Swaps in a minibinder against a bacterial PIN domain protein

The binder covers a largely helical surface of its target, a bacterial PIN domain protein. Aromatic and aliphatic side chains lie there among acidic and amide groups, with short loops at the margins. The binder has 70 residues and meets this surface with two helices and the loop between them. All structures and outcomes here are computer predictions, and none has been measured.

Target sequence: MQYVLDACALLAFLRGEEGADKIESLLLDNNNRCLAHAVNLCEVYFNLVREYGEPTARAAIQNFRDIGILTVDDMSEPFWQDAGNLKATIKRISLADCFGLVTARNFKSPFVTSDHHELEAVSQYFPEIEISFFR

Starting binder: RSRVKRRVEAMSRRLDQLKEAYNRGDGSSGISPEDFEAFLELNSSLLDRLERRLERDERRRDRRRDRRRR

A model of the two together, with the target as the first chain:
């Protein structure tokens, strides 16, 4: 199975927050592949720079690579136009999550998140995108 | 044999290497002692959780195999 992780899932995994056990189970199953868009990783990165400094943030991103999280770095015009269309339709979701959502749609894989309020609208307007809540 | 177990073991070795390099003063350190200690706590806690999860999963597999023999 493939799963696309948003920034909150990655941070919860790293910090051991509520729901981290579900993300750990996804990552530690040999039958799974976990993906993250580079924009979501950028969001994780700047949060970690603020909290721990840049060298520590780089090491944490390396942990994601070491545990097998694959980076999706598609910034092609069709890709970011799709992300822009999501943002235009659902104004309250972050642009970073729009990139994660397009990734999930393109890989036909669930988008793993904790933001119930913002992502309920996604299910209404874009039912083809599967949302999975880890908490 | 587990791919994810080998990954977690490699992460542990990398943490040990970073700690040794910091204590020697090698590498691109600019990290205060306080920030480095927080980094160690974060990564040690993460590795502890991952190792416990892998150990639990091995016990579950062992119990299933034992039930199959009975």

Each round applies a pair of swaps to the running best, which at first is the starting binder.

Round 1. With Asp35Arg and Asn43His, both in the binder's second helix, computed binding goes down sharply. Asp35 originally grazes target Tyr52 and Thr56, and Asn43 hydrogen-bonds to target Asn63. Both replacements are bulkier and may fit poorly, but the variant has no reliable docked position in which to check this. Neither swap is kept.

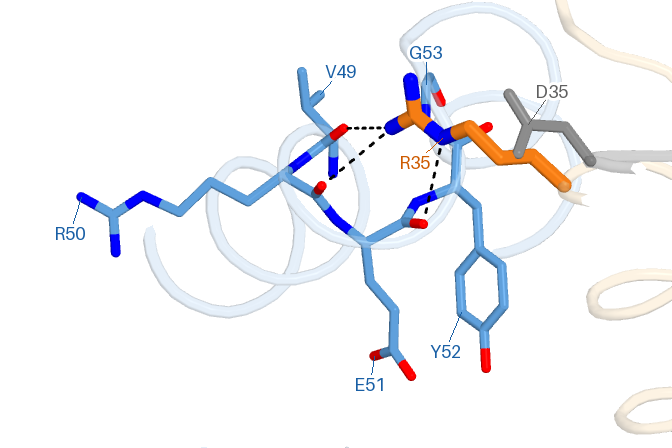
Asp35Arg near target Arg50, Glu51 and Tyr52, with the old side chain gray, the new one orange and target residues blue. Only one of the repeated predictions is pictured each time, with dashes for its possible hydrogen bonds; the discussion ignores those that don't recur across predictions.

Round 2. Asp35Met and Leu42Ile make predicted binding weaker. Met35 leans more fully on target Tyr52 than the aspartate does. Ile42, in the second helix, keeps target Leu14 and Tyr52 but loses Arg15, and binder Leu54 slips off target Leu28. Isoleucine branches close to the backbone and may suit this site less well, though the swaps cannot be judged separately. Both are dropped.

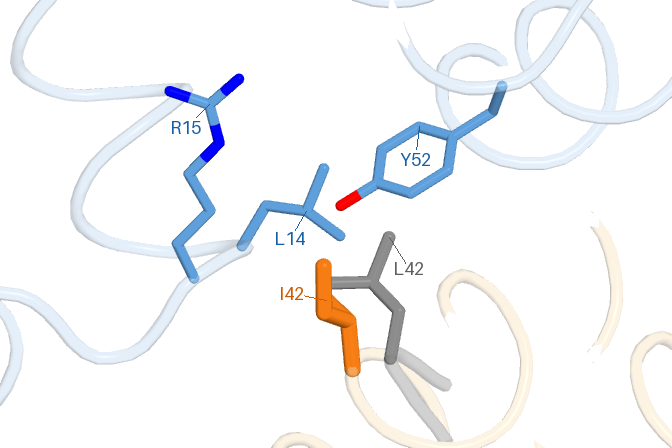
Leu42Ile beside target Leu14, Arg15 and Tyr52.

Round 3. Arg14Leu and Arg49Ile are predicted to destabilize the complex severely. Binder Arg14, in the first helix, lies against target Gln62. Arg49, in the second, forms a salt bridge with target Glu24 and a hydrogen bond to the backbone of Phe13. A hydrocarbon side chain can make neither bond, which may explain why the variant cannot be placed with confidence. The running best stands.

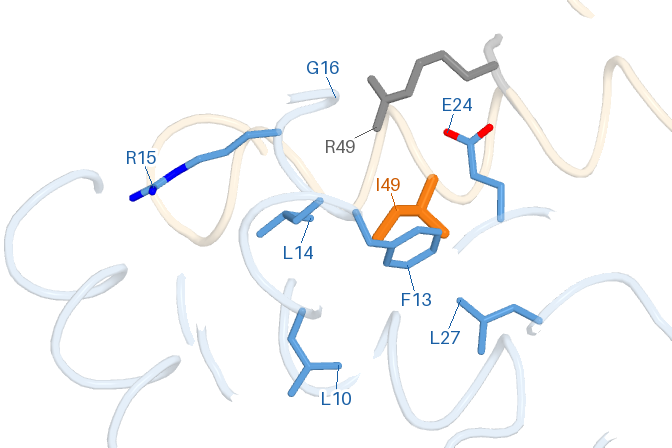
Arg49Ile near target Phe13, Gly16 and Glu24, with the variant laid onto the earlier design's pose.

Round 4. Predicted binding is much weaker with Leu18Phe and Leu50Lys. Leu18, in the first helix, only brushes target Ala59, whereas Leu50, in the second, nestles against target Phe13 and Leu28. Placing a charge on that hydrophobic patch is the likelier cost, although the variant's placement is too uncertain to confirm it. The pair is discarded.

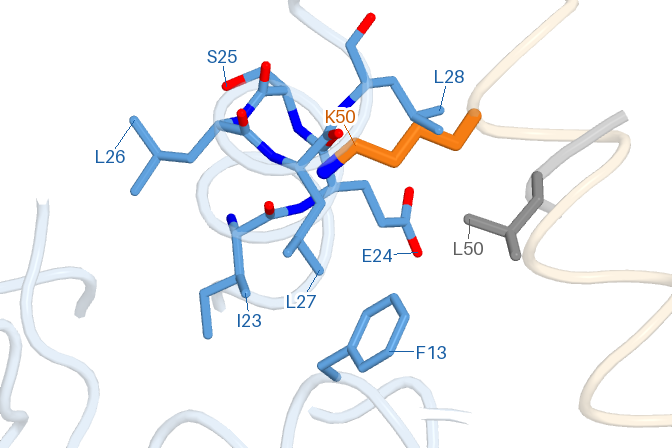
Leu50Lys near target Phe13, Glu24 and Leu28, with the variant laid onto the earlier design's pose.

Round 5. Arg7Asn and Arg14Ser, both in the first helix, leave computed binding about level. Arg7 rests on target Ile67 and Gly68, while Asn7 touches Asp66 and Ile67 and hydrogen-bonds to the Ile67 backbone. Ser14 trades contact with target Gln62 for a hydrogen bond to Asp66. Binder Arg3 also reaches target Asn30 and Asn32, but approaches the like charge of Arg33. Gains and losses may cancel, and the running best is unchanged.

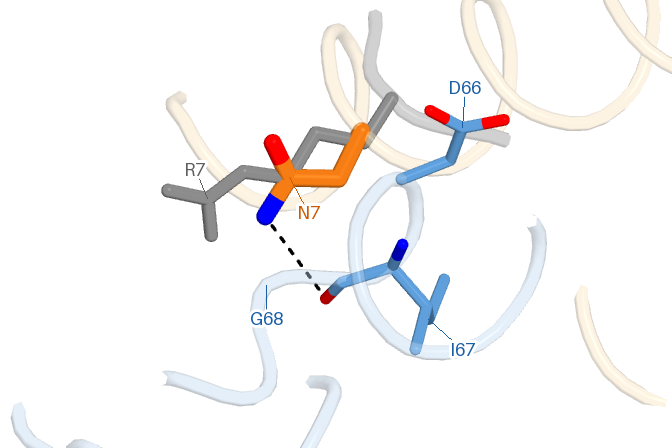
Arg7Asn beside target Asp66, Ile67 and Gly68.

Round 6. Leu46Gln and Leu54Ser send computed binding far down. These second-helix leucines cover target Phe13 and Leu28, respectively. Polar replacements would shield those hydrophobic side chains from water less well, a plausible reason why no dependable binding arrangement emerges. Either swap or both could be responsible, and the leucines stay.

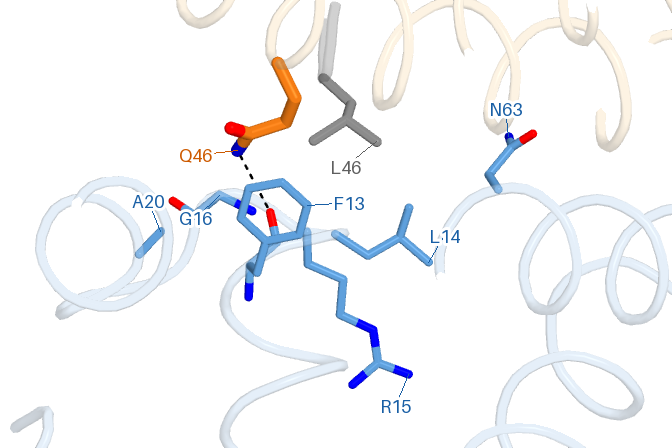
Leu46Gln near target Phe13, Leu14 and Asn63.

Round 7. Leu18Phe and Ala38Leu are predicted to stabilize the complex. Position 38, in the second helix, faces target Tyr52 before and after, and leucine offers the ring more nonpolar surface. Phe18 has no lasting target contact, so Leu38 is the more plausible contributor, though it is not tested alone. Binder Arg7 gains target Asp66, while Leu42 loses target Leu14. This variant becomes the running best.

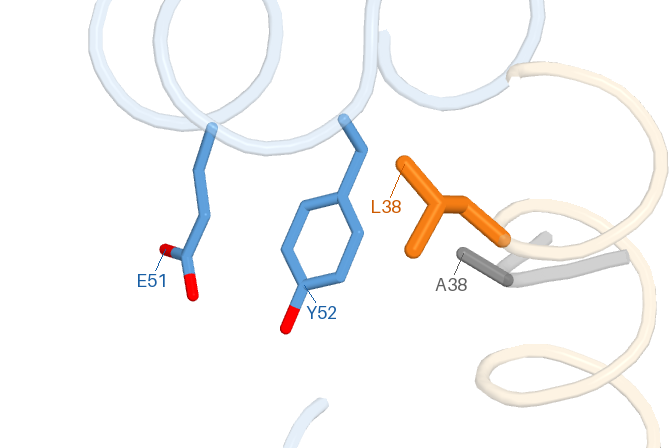
Ala38Leu beside target Glu51 and Tyr52.

Round 8. With Val4Ala and Arg7Asn, predicted binding is stronger. Ala4, early in the first helix, keeps the valine's contact with target Leu28 and its backbone hydrogen bond to Asn30. Binder Arg3 now lies against Asn30 and bonds to the target backbone at Asn32. Asn7 gives up target Gly68 but again bonds to the Ile67 backbone. Smaller side chains may let this end of the helix seat better. Asn7 brings no net gain alongside Ser14 in round 5, so its partner seems to matter. Both swaps carry forward into the running best.

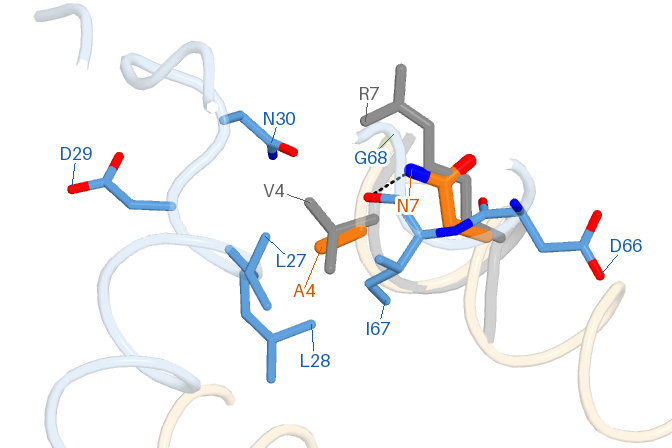
Val4Ala and Arg7Asn near target Leu28, Asn30, Asp66 and Ile67.

Round 9. Leu42Tyr and Arg53Asn weaken predicted binding greatly. Tyr42 touches target Leu14 and bonds to its backbone, but leaves Arg15 and Tyr52, and binder Leu38 loses Tyr52 too. Arg53, in the second helix, stretches along target Glu24, Ser25 and Leu28 and bonds to the Asp21 backbone. The shorter Asn53 manages only a hydrogen bond to Glu24. The new bonds apparently cannot repay the lost packing, and neither swap stays.

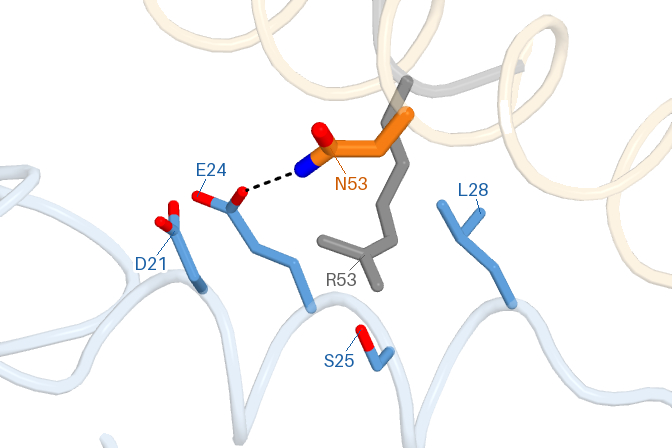
Arg53Asn near target Asp21, Glu24, Ser25 and Leu28.

Round 10. Computed binding is essentially unchanged by Ser29Glu and Asn43Ile. Ser29, in the binder's loop, has no regular target partner, and Glu29 merely skims target Pro55. Ile43 replaces the hydrogen bond to target Asn63 with light contact at Leu14 and Asn63. That bond therefore looks dispensable, or is offset by new contacts such as binder Phe18 with target Ala59. The running best remains that of round 8.

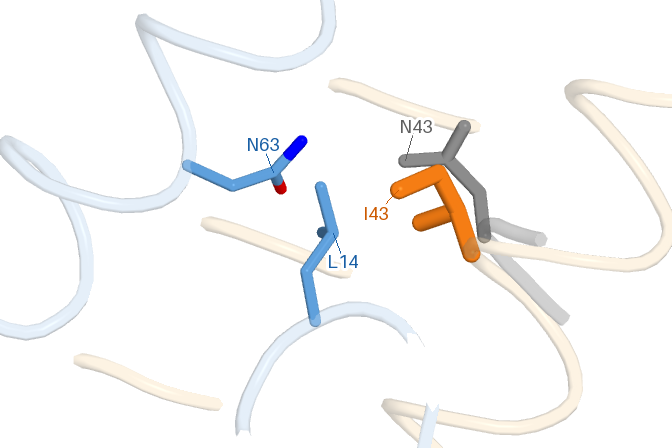
Asn43Ile beside target Leu14 and Asn63.

Round 11. Arg14Ser and Arg49Lys bring a steep fall in computed binding. In the running best, binder Arg14 touches target Gln62 and forms a salt bridge with Asp66, whereas serine offers only a hydrogen bond to Asp66. Lys49 pairs with target Asp21 and Glu24, but loses arginine's contact with Gly16 and its bonds to the backbone of Phe13 and Leu14. Positive charge alone seems a poor substitute for arginine's broad hydrogen-bonding group. Both arginines are retained.

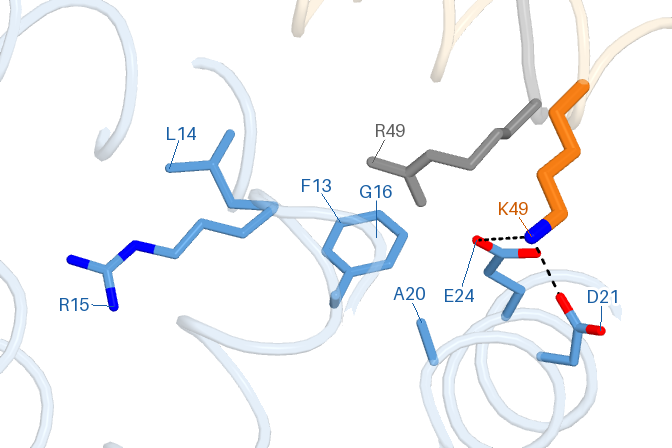
Arg49Lys near target Phe13, Leu14, Asp21 and Glu24.

Round 12. Leu38Phe and Leu50Met are predicted to destabilize the complex. Phe38 still meets target Tyr52, and Met50 keeps target Phe13, Glu24 and Leu28 while adding Ile67. The contacts do not explain the decline. The ring's shape or methionine's flexibility could carry a cost, and the leucines remain in place.

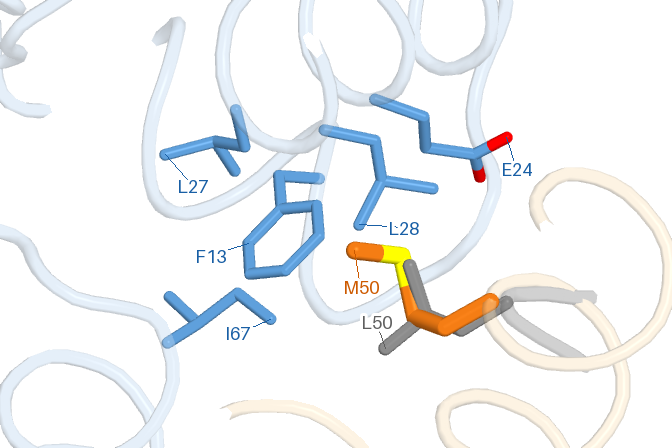
Leu50Met among target Phe13, Glu24, Leu28 and Ile67.

Round 13. For Ser29Glu with Leu46Val, computed binding goes down. Glu29 again only skims target Pro55, and Val46 keeps target Phe13 while adding Leu14. Since Glu29 is tolerated in round 10, suspicion falls on valine, which is shorter than leucine and less comfortable in a helix. The pair is set aside.

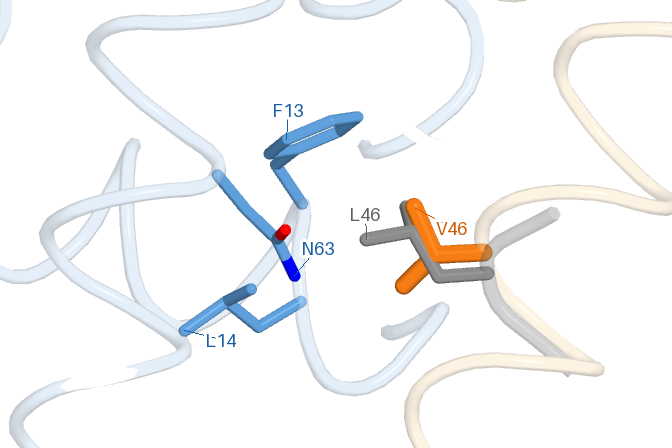
Leu46Val near target Phe13, Leu14 and Asn63.

Round 14. Asn43Ile and Arg61Glu make no appreciable difference to predicted binding. Ile43 once more gives up the bond to target Asn63 for glancing contact there and at Leu14. Position 61, late in the second helix, has no persistent target contact with either charge. The result supports some tolerance at position 43, and the running best is kept.

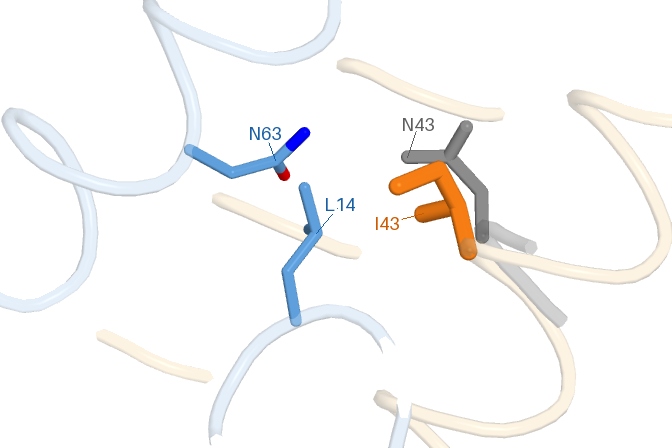
Asn43Ile next to target Leu14 and Asn63.

Round 15. Predicted binding is weaker with Arg14Ser and Asp35Thr. Ser14 again exchanges the salt bridge to target Asp66 for a hydrogen bond and loses Gln62. Thr35 still brushes target Tyr52 but no longer Thr56, and binder Arg49 loses target Gly16. The missing salt bridge may contribute, although Ser14 is accommodated alongside Asn7 in round 5. The milder drop than in round 11 suggests that Lys49 adds a cost there. Neither swap is adopted.

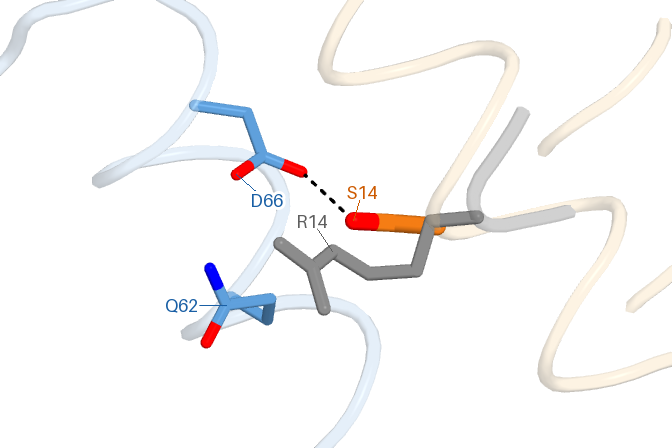
Arg14Ser beside target Gln62 and Asp66.

Round 16. Leu42Phe and Leu46Lys are predicted to destabilize the complex markedly. Phe42 keeps target Tyr52 and exchanges Arg15 for Leu14 and Thr56, while binder Leu38 loses Tyr52, as it does with Tyr42. Lys46 hydrogen-bonds to target Asn63, and binder Asn43 no longer does. A ring at 42 may crowd its neighbor, and lysine brings charge close to hydrophobic target Phe13 and Leu14. Both swaps are dropped.

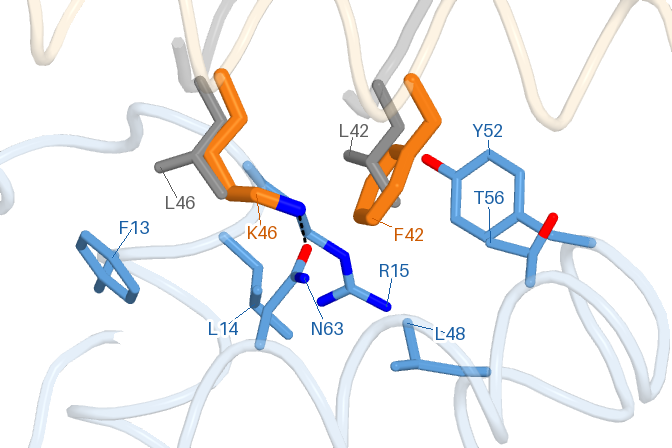
Leu42Phe and Leu46Lys near target Phe13, Leu14, Tyr52 and Asn63.

The best design overall is that of round 8, carrying Val4Ala, Arg7Asn, Leu18Phe and Ala38Leu. Its predicted binding is much stronger than the starting binder's, and its interface is modelled with confidence.

Final binder: RSRAKRNVEAMSRRLDQFKEAYNRGDGSSGISPEDFELFLELNSSLLDRLERRLERDERRRDRRRDRRRR

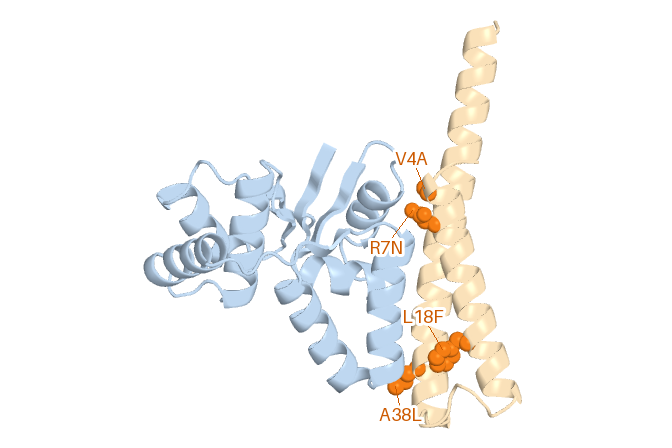
The whole final complex, with the target pale blue, the binder pale orange and the side chains that differ from the start as orange spheres.

Against this target, the predictions favor a row of leucines on the binder's second helix: 38 and 42 at target Tyr52, and 46, 50 and 54 across target Phe13 and Leu28. Beside them they favor long arginines, with Arg49 reaching target Glu24 and the backbone of Phe13 and Leu14, and Arg53 lying along target Asp21 to Leu28. Binder Ile31 on target Pro55, Phe39 on target Thr56 and Ala59, and Met11 on target Asn63, Asp66 and Ile67 add nonpolar contact, though none is varied.

On the first helix, the predictions favor small Ala4 near target Leu28 together with Asn7 bonding to the target's Ile67 backbone and, less firmly, Arg14 opposite target Asp66. Binder positions 29, 43 and 61 appear more forgiving. Because every swap comes paired, the cautions are inferences: avoid polar or charged side chains in the leucine row, aromatic rings at 42, branching near the backbone at 42 or 46, and shorter substitutes for Arg49 and Arg53.